# Reshaping a nanobody against a Pseudomonas DUF2188 protein

The target is a DUF2188 domain-containing protein from Pseudomonas: MSNYHVVPVGLHWELHIEGSNEALIKADTRLEVVSQLSVFMKRKAGSVKIHTRDDRLEEQRLYTGIDPTGFDQ

The starting nanobody is: QVQLQESGGGLVQAGGSLRLSCAASGRISDFNTVGWYRQAPGKERELVATIFQSGSGEYADSVRGRFTIARDNAKNTVYLQMNSLNPEDTAVYYCNADKRNVISYDRYNYWGQGTQVTVSS

The predicted pose of the binder on its target:
Amino acid sequence: MSNYHVVPVGLHWELHIEGSNEALIKADTRLEVVSQLSVFMKRKAGSVKIHTRDDRLEEQRLYTGIDPTGFDQ
Amino acid sequence: QVQLQESGGGLVQAGGSLRLSCAASGRISDFNTVGWYRQAPGKERELVATIFQSGSGEYADSVRGRFTIARDNAKNTVYLQMNSLNPEDTAVYYCNADKRNVISYDRYNYWGQGTQVTVSS
């Protein structure tokens, strides 16, 4: 199970996986990154921790990786 | 613990230039970002320019084309070259260094004490 973070980076926002500083998603706003999560996490199991602008945990979303019978979407 | 010290501020006439320096007590290349913020009286602190670990820079729209950020790893120093200054650039400028531990995902964030830039008309 992988842990992901949506974090502010400079003047934009990025999705990272723990253990890497690579931007898996990069966008100008947090909403733009978050809006891409359902597609990005399709068939992936893990958690996504969404941070505030001042880098505190605001929300955590769990993804099961289970296609169409999943209840937790 | 990392300490950051800004220098290079002062009084300058509109249209002039200044170069700010941010010297770090630790290895500056270890940070994910090093950036410059500014705060004018009665306003919130705003990000002006950021240099990434790769060496690429990113700028606020209000300074794009006028300001350039650069890093000298050997001197553990980040510079902000400010050209074509106008009175709206008057503020205290702060250096900020930010690192995220990729394993624990803890954030380490350090600020300097600031240097005053005053642009007269």

The site on the target combines strand residues, including His5, Val7, His12 and His16, with loops at Gly10–Leu11, Glu18–Asn21 and Arg53–Asp55. Numbering is sequential along each chain, with no antibody scheme, and residues below are the binder's unless marked as the target's. All structures and binding effects here are computed, not measured.

## Round 1: Thr50Asn and Tyr59Trp

CDR2 gets asparagine in place of Thr50 and tryptophan in place of Tyr59. The starting design has no reliable pose, so the old contacts are unknown. The pair is computed to bind more weakly, and there is still no pose to explain why.

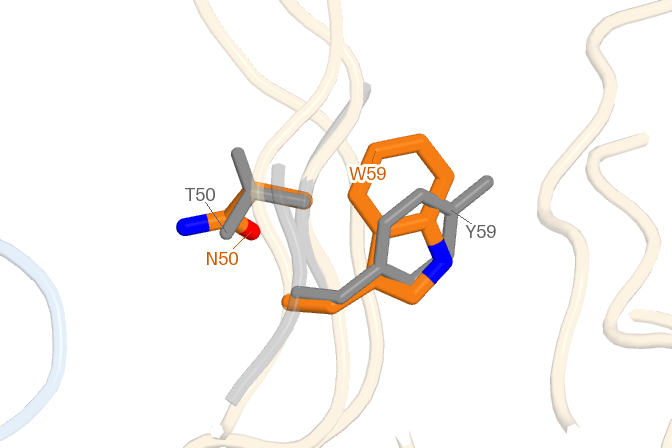
Thr50Asn and Tyr59Trp, with the old binder laid onto the new pose, old side chains gray and new ones orange; target residues, blue elsewhere, are too distant to draw. Each close-up shows one of several predicted models, with close polar atoms joined by dashes; a bond that most other predictions lack is treated as absent in the text.

## Round 2: Val102Thr and Arg107Gly

Again from the start, CDR3 gets threonine in place of Val102 and glycine in place of Arg107. With these applied, binding is presumably reduced. The placement remains too uncertain to interpret.

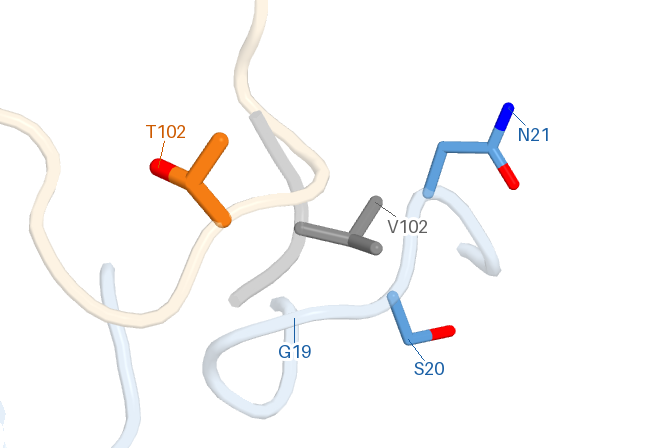
Val102Thr beside target Gly19, Ser20 and Asn21.

## Round 3: Val102Phe and Tyr105Phe

The starting design takes phenylalanine in place of both Val102 and Tyr105. The prediction is a better binder, which becomes the best design so far.

A credible pose now emerges. Phe102 lies against target His16, Ser20 and Asn21, and its backbone hydrogen-bonds to that of target Gly19. Phe105 rests on target His5, Val7, His16 and Glu18. Flat, nonpolar rings plausibly suit this histidine-rich surface, though neither substitution can be credited alone.

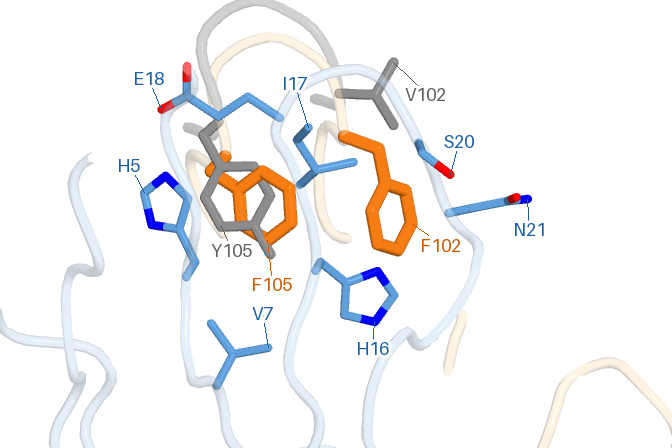
Val102Phe and Tyr105Phe with target His5, Val7, His16, Glu18, Ser20 and Asn21.

## Round 4: Arg100Tyr and Ile103Thr

Tyrosine goes in place of Arg100, which touches target Val7 and forms a salt bridge with target Asp55. Threonine goes in place of Ile103, which grazes target Glu18 and Gly19. This probably impairs binding severely. The pose becomes unreliable, perhaps because neutral tyrosine cannot replace the charge pairing.

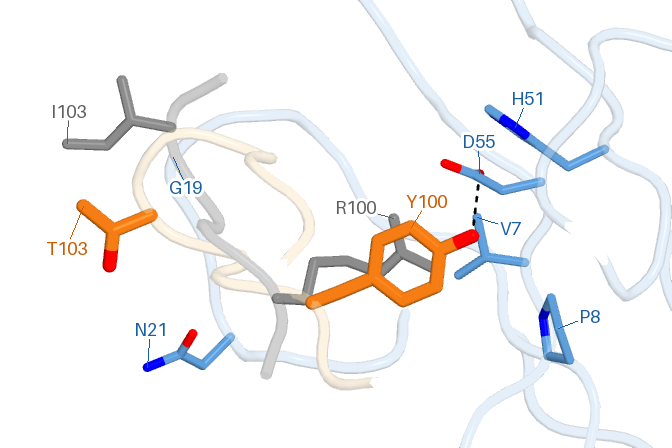
Arg100Tyr and Ile103Thr with target Val7, Gly19, Asn21 and Asp55.

## Round 5: Ile103Gln and Asn109Asp

Glutamine goes in place of Ile103, at the edge of the interface, and aspartate in place of Asn109, which has no lasting target contact. The predicted affinity exceeds that of the best design so far, and both are kept.

Gln103 still only brushes target Glu18 and Gly19, and Asp109 finds no steady partner. A polar side chain may suit the rim at 103, but the contacts do not explain the gain.

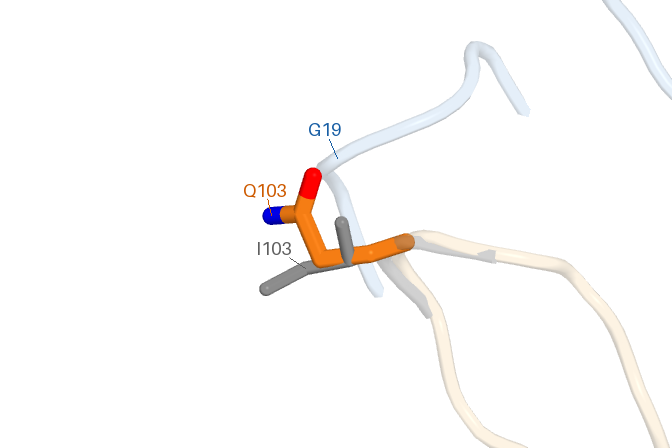
Ile103Gln beside target Gly19.

## Round 6: Phe31Leu and Thr33Ser

CDR1 gets leucine in place of Phe31 and serine in place of Thr33. Neither old residue touches the target consistently. The pair appears to impair predicted binding greatly and leaves no dependable pose. Direct contacts cannot account for this; one or both residues may support the binding loops.

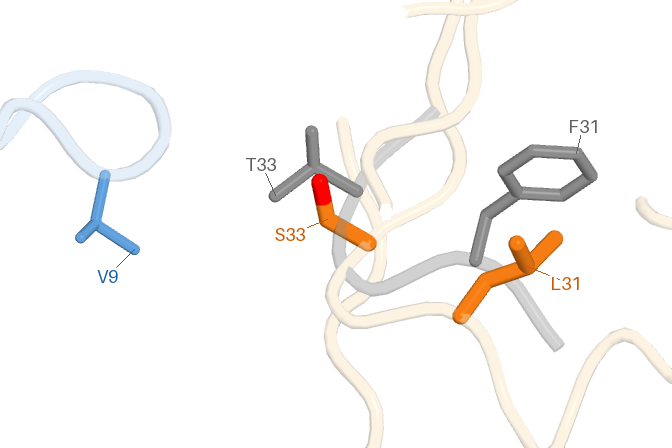
Phe31Leu and Thr33Ser near target Val9.

## Round 7: Arg100Tyr and Phe105His

Tyrosine goes in place of Arg100, the partner of target Asp55, and histidine in place of Phe105, which now sits on target His5, His16 and Glu18. Computed binding is much weaker, with no settled pose. Losing the salt bridge, making the ring more polar, or both could be responsible.

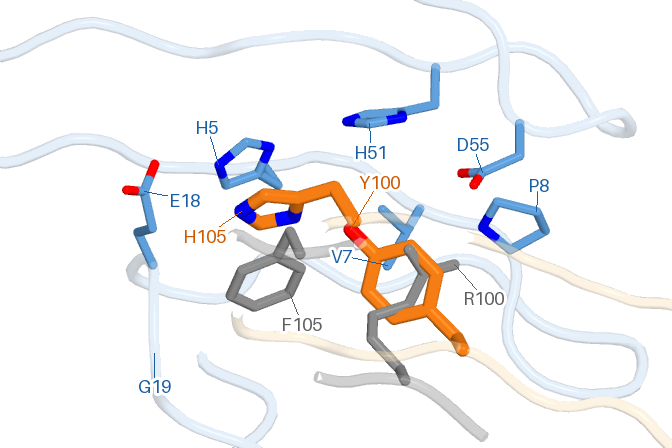
Arg100Tyr and Phe105His with target His5, Val7, Glu18 and Asp55.

## Round 8: Tyr59Lys and Phe105Leu

Lysine goes in place of Tyr59, which skims target Leu11, and leucine in place of Phe105, over the target's histidines. With these applied, modelled binding is sharply reduced and the pose is uncertain. Leucine is hydrophobic but has no flat face, so ring shape may matter at 105, although the new charge at 59 could also contribute.

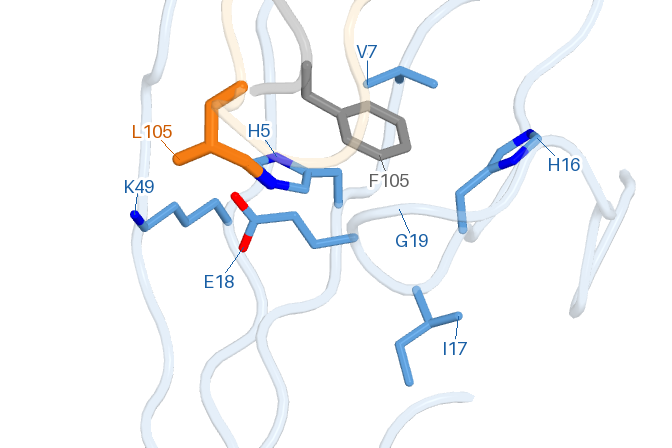
Phe105Leu with target His5, Val7, His16 and Glu18.

## Round 9: Phe52Arg and Phe102Leu

Arginine goes in place of CDR2's Phe52, which leans on target His12, and leucine in place of Phe102, which covers target Ser20 and Asn21. The prediction is a far worse binder with no clear placement. Two aromatic contacts go at once, and either loss might explain it.

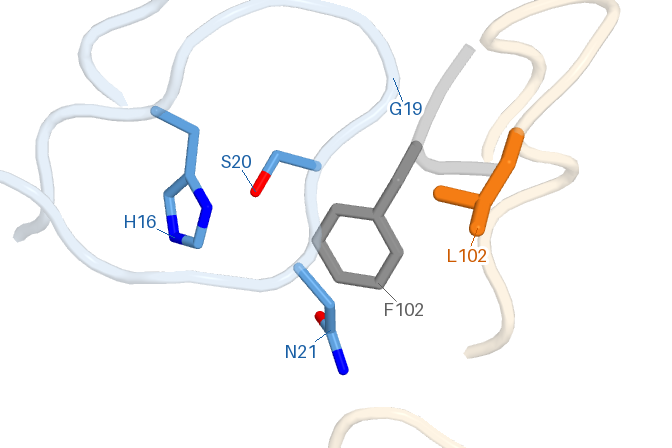
Phe102Leu with target His16, Gly19, Ser20 and Asn21.

## Round 10: Tyr59Leu and Phe102Gln

Leucine goes in place of Tyr59, just within reach of target Leu11, and glutamine in place of Phe102, on the target's Gly19–Asn21 loop. The pair is expected to impair binding.

The pose survives, however. Leu59 still grazes target Leu11, Gln102 keeps the backbone hydrogen bond while touching target Gly19 and Asn21, and Phe105 picks up target Val7. That hydrogen bond needs no particular side chain, so the cost may lie in losing the ring and its contact with target Ser20.

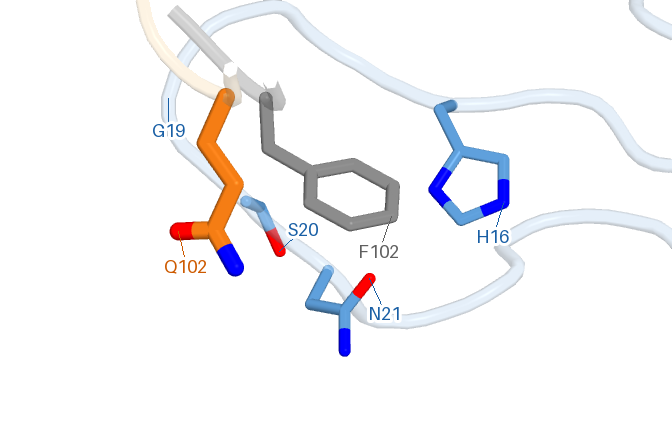
Phe102Gln with target His16, Gly19, Ser20 and Asn21.

## Round 11: Glu58Asp and Arg100Tyr

Aspartate goes in place of Glu58, and tyrosine in place of the salt-bridging Arg100. Glu58, in CDR2, lies against target Leu11 and hydrogen-bonds to its backbone and to target His12. Predicted affinity trails far behind the best design so far, without a trustworthy pose. Aspartate may be too short for those bonds, but Tyr100 has accompanied large losses twice already and could suffice.

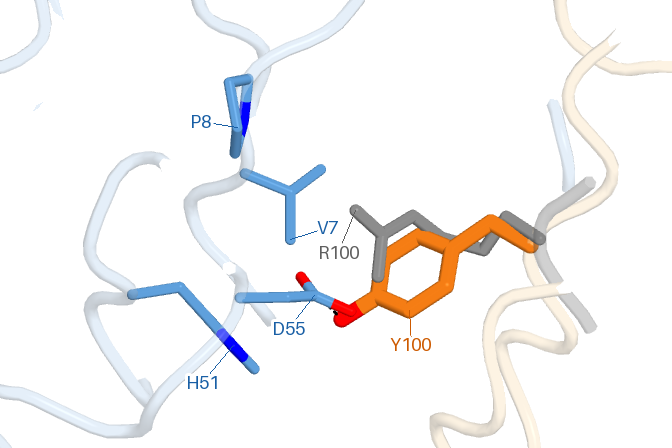
Arg100Tyr with target Val7, Pro8, His51 and Asp55.

## Round 12: Phe102Gly and Phe105Tyr

Glycine goes in place of Phe102 and tyrosine in place of Phe105, the rings covering the target's Ser20 loop and histidines. In the model, this appears to impair binding heavily, and no convincing pose remains. Glycine removes packing and may loosen CDR3, while tyrosine's hydroxyl could be costly to bury.

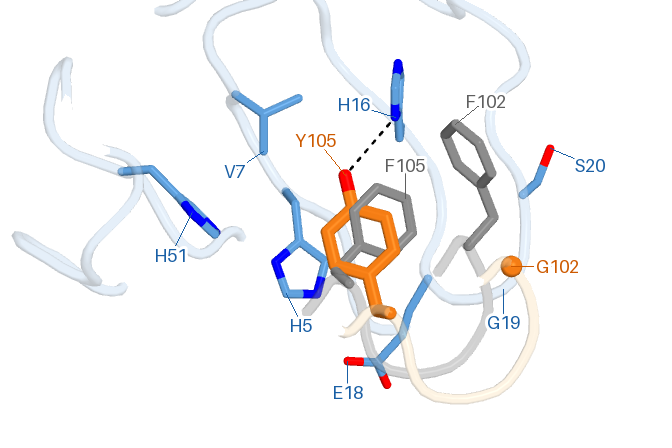
Phe102Gly and Phe105Tyr with target His5, His16, Glu18 and Ser20.

## Round 13: Thr50Lys and Phe105Pro

Lysine goes in place of Thr50, which sits against target Gly10, and proline in place of Phe105, on target His5, His16 and Glu18. Computed binding is far weaker, with the placement unresolved. Lysine may crowd the target loop, while proline removes the aromatic face and restricts the backbone.

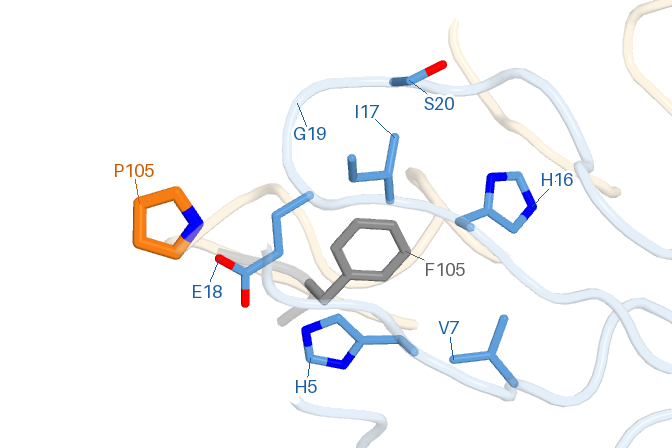
Phe105Pro, laid onto the earlier design's pose, with target His5, Val7, His16 and Glu18.

## Round 14: Tyr59Phe and Arg107Tyr

Phenylalanine goes in place of Tyr59, in glancing contact with target Leu11, and tyrosine in place of Arg107, which lies against target Asp55. With both applied, predicted binding is greatly reduced and the pose is doubtful. Arg107 shows no salt bridge, but its positive charge may still matter beside the aspartate.

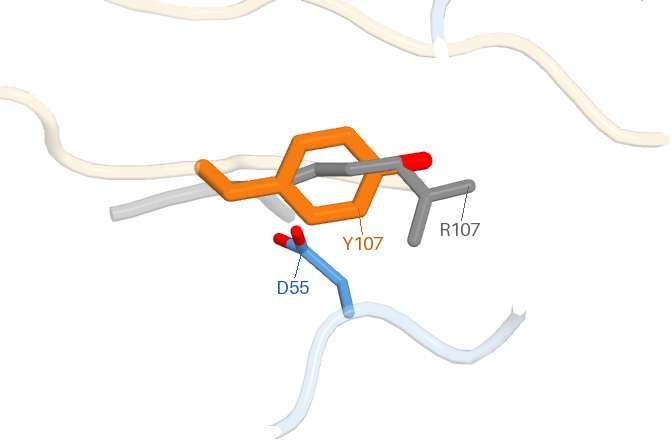
Arg107Tyr beside target Asp55.

## Round 15: Gln103His and Phe105Tyr

Histidine goes in place of Gln103, which brushes target Glu18 and Gly19, and tyrosine in place of Phe105, on the target's histidines. The prediction is a much worse binder with no firm pose. As in round 12, the hydroxyl at 105 is a suspect, but it is not tested alone.

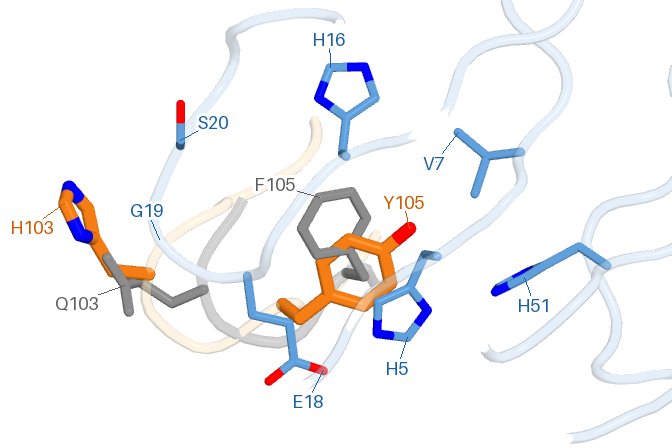
Gln103His and Phe105Tyr with target His5, His16, Glu18 and Gly19.

## Round 16: Phe52Leu and Asp98Ile

Leucine goes in place of Phe52, against target His12, and isoleucine in place of CDR3's Asp98, which has no persistent target contact. By the prediction, this probably improves binding, and both are carried forward.

Leu52 still meets target His12, so that contact needs no ring, and the arginine of round 9 may have been too long or too charged. Ile98 makes no regular contact. It might help shape CDR3, but the contacts leave the gain unexplained.

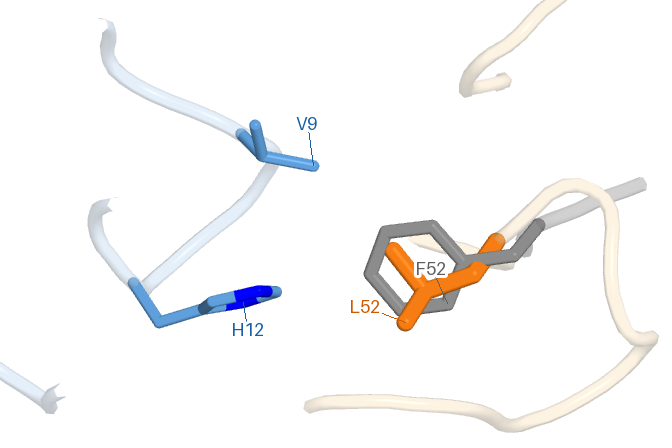
Phe52Leu with target Val9 and His12.

## Round 17: Ser104Arg and Phe105Leu

Arginine goes in place of Ser104, which has no stable target partner, and leucine in place of Phe105, on target His5, His16 and Glu18. Predicted affinity falls far short of the best design so far, and the pose is unreliable. Leu105 is shared with round 8, again pointing to the missing ring.

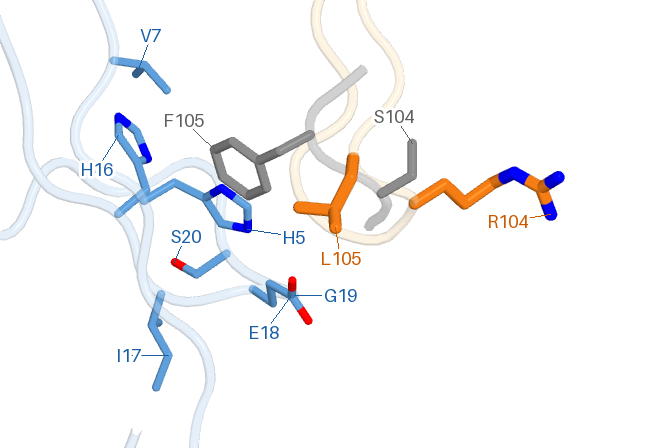
Ser104Arg and Phe105Leu with target His5, Val7, His16 and Glu18.

## Round 18: Thr50Ile and Phe102Ser

Isoleucine goes in place of Thr50, against target Gly10, and serine in place of Phe102, over target Ser20 and Asn21. The pair appears to impair modelled binding badly, leaving no secure pose. Serine is probably too small to cover the loop, and isoleucine may fit poorly at 50.

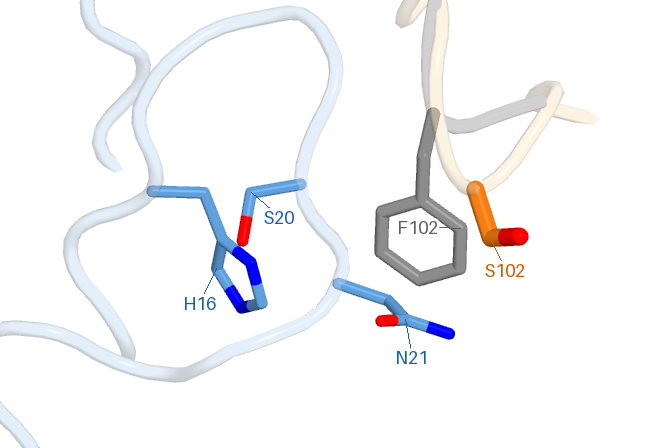
Phe102Ser with target His16, Ser20 and Asn21.

## The best design and what this target wants

The overall best comes from round 16: QVQLQESGGGLVQAGGSLRLSCAASGRISDFNTVGWYRQAPGKERELVATILQSGSGEYADSVRGRFTIARDNAKNTVYLQMNSLNPEDTAVYYCNAIKRNFQSFDRYDYWGQGTQVTVSS

It carries Leu52, Ile98, Phe102, Gln103, Phe105 and Asp109. It is predicted to bind far better than the start, with moderate confidence in the interface.

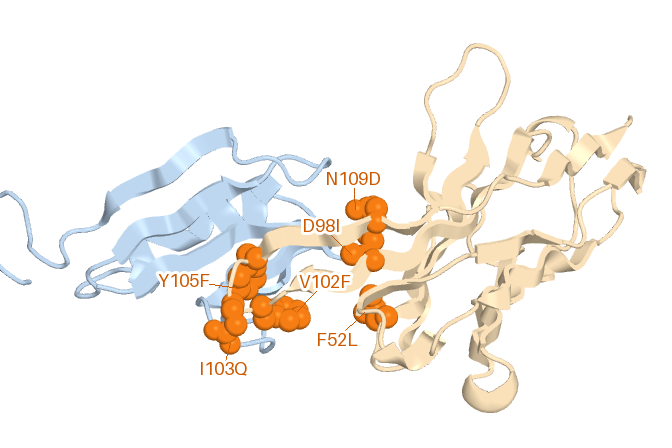
The final complex, with the target pale blue, the binder pale orange and side chains that differ from the start as orange spheres.

The predictions favor two phenylalanines in CDR3. Phe105 covers target His5, His16 and Glu18, while Phe102 covers target Ser20 and Asn21 and makes a backbone hydrogen bond to target Gly19. They also favor positive charge by target Asp55, supplied by Arg100 and Arg107.

A second patch holds the target's Gly10–His12 stretch. Here the favored design has nonpolar side chains at framework Leu47 and at Leu52, a small Thr50, and a Glu58 long enough to hydrogen-bond to target Leu11 and His12.

The predictions disfavor tyrosine in place of either arginine, nonaromatic residues at 102, and tyrosine, histidine, leucine or proline at 105. Designs that alter Phe31, Thr33, Thr50, Glu58 or Tyr59 also fare worse. Since substitutions always come in pairs, each preference is an inference, best supported where it recurs, at positions 100, 102 and 105.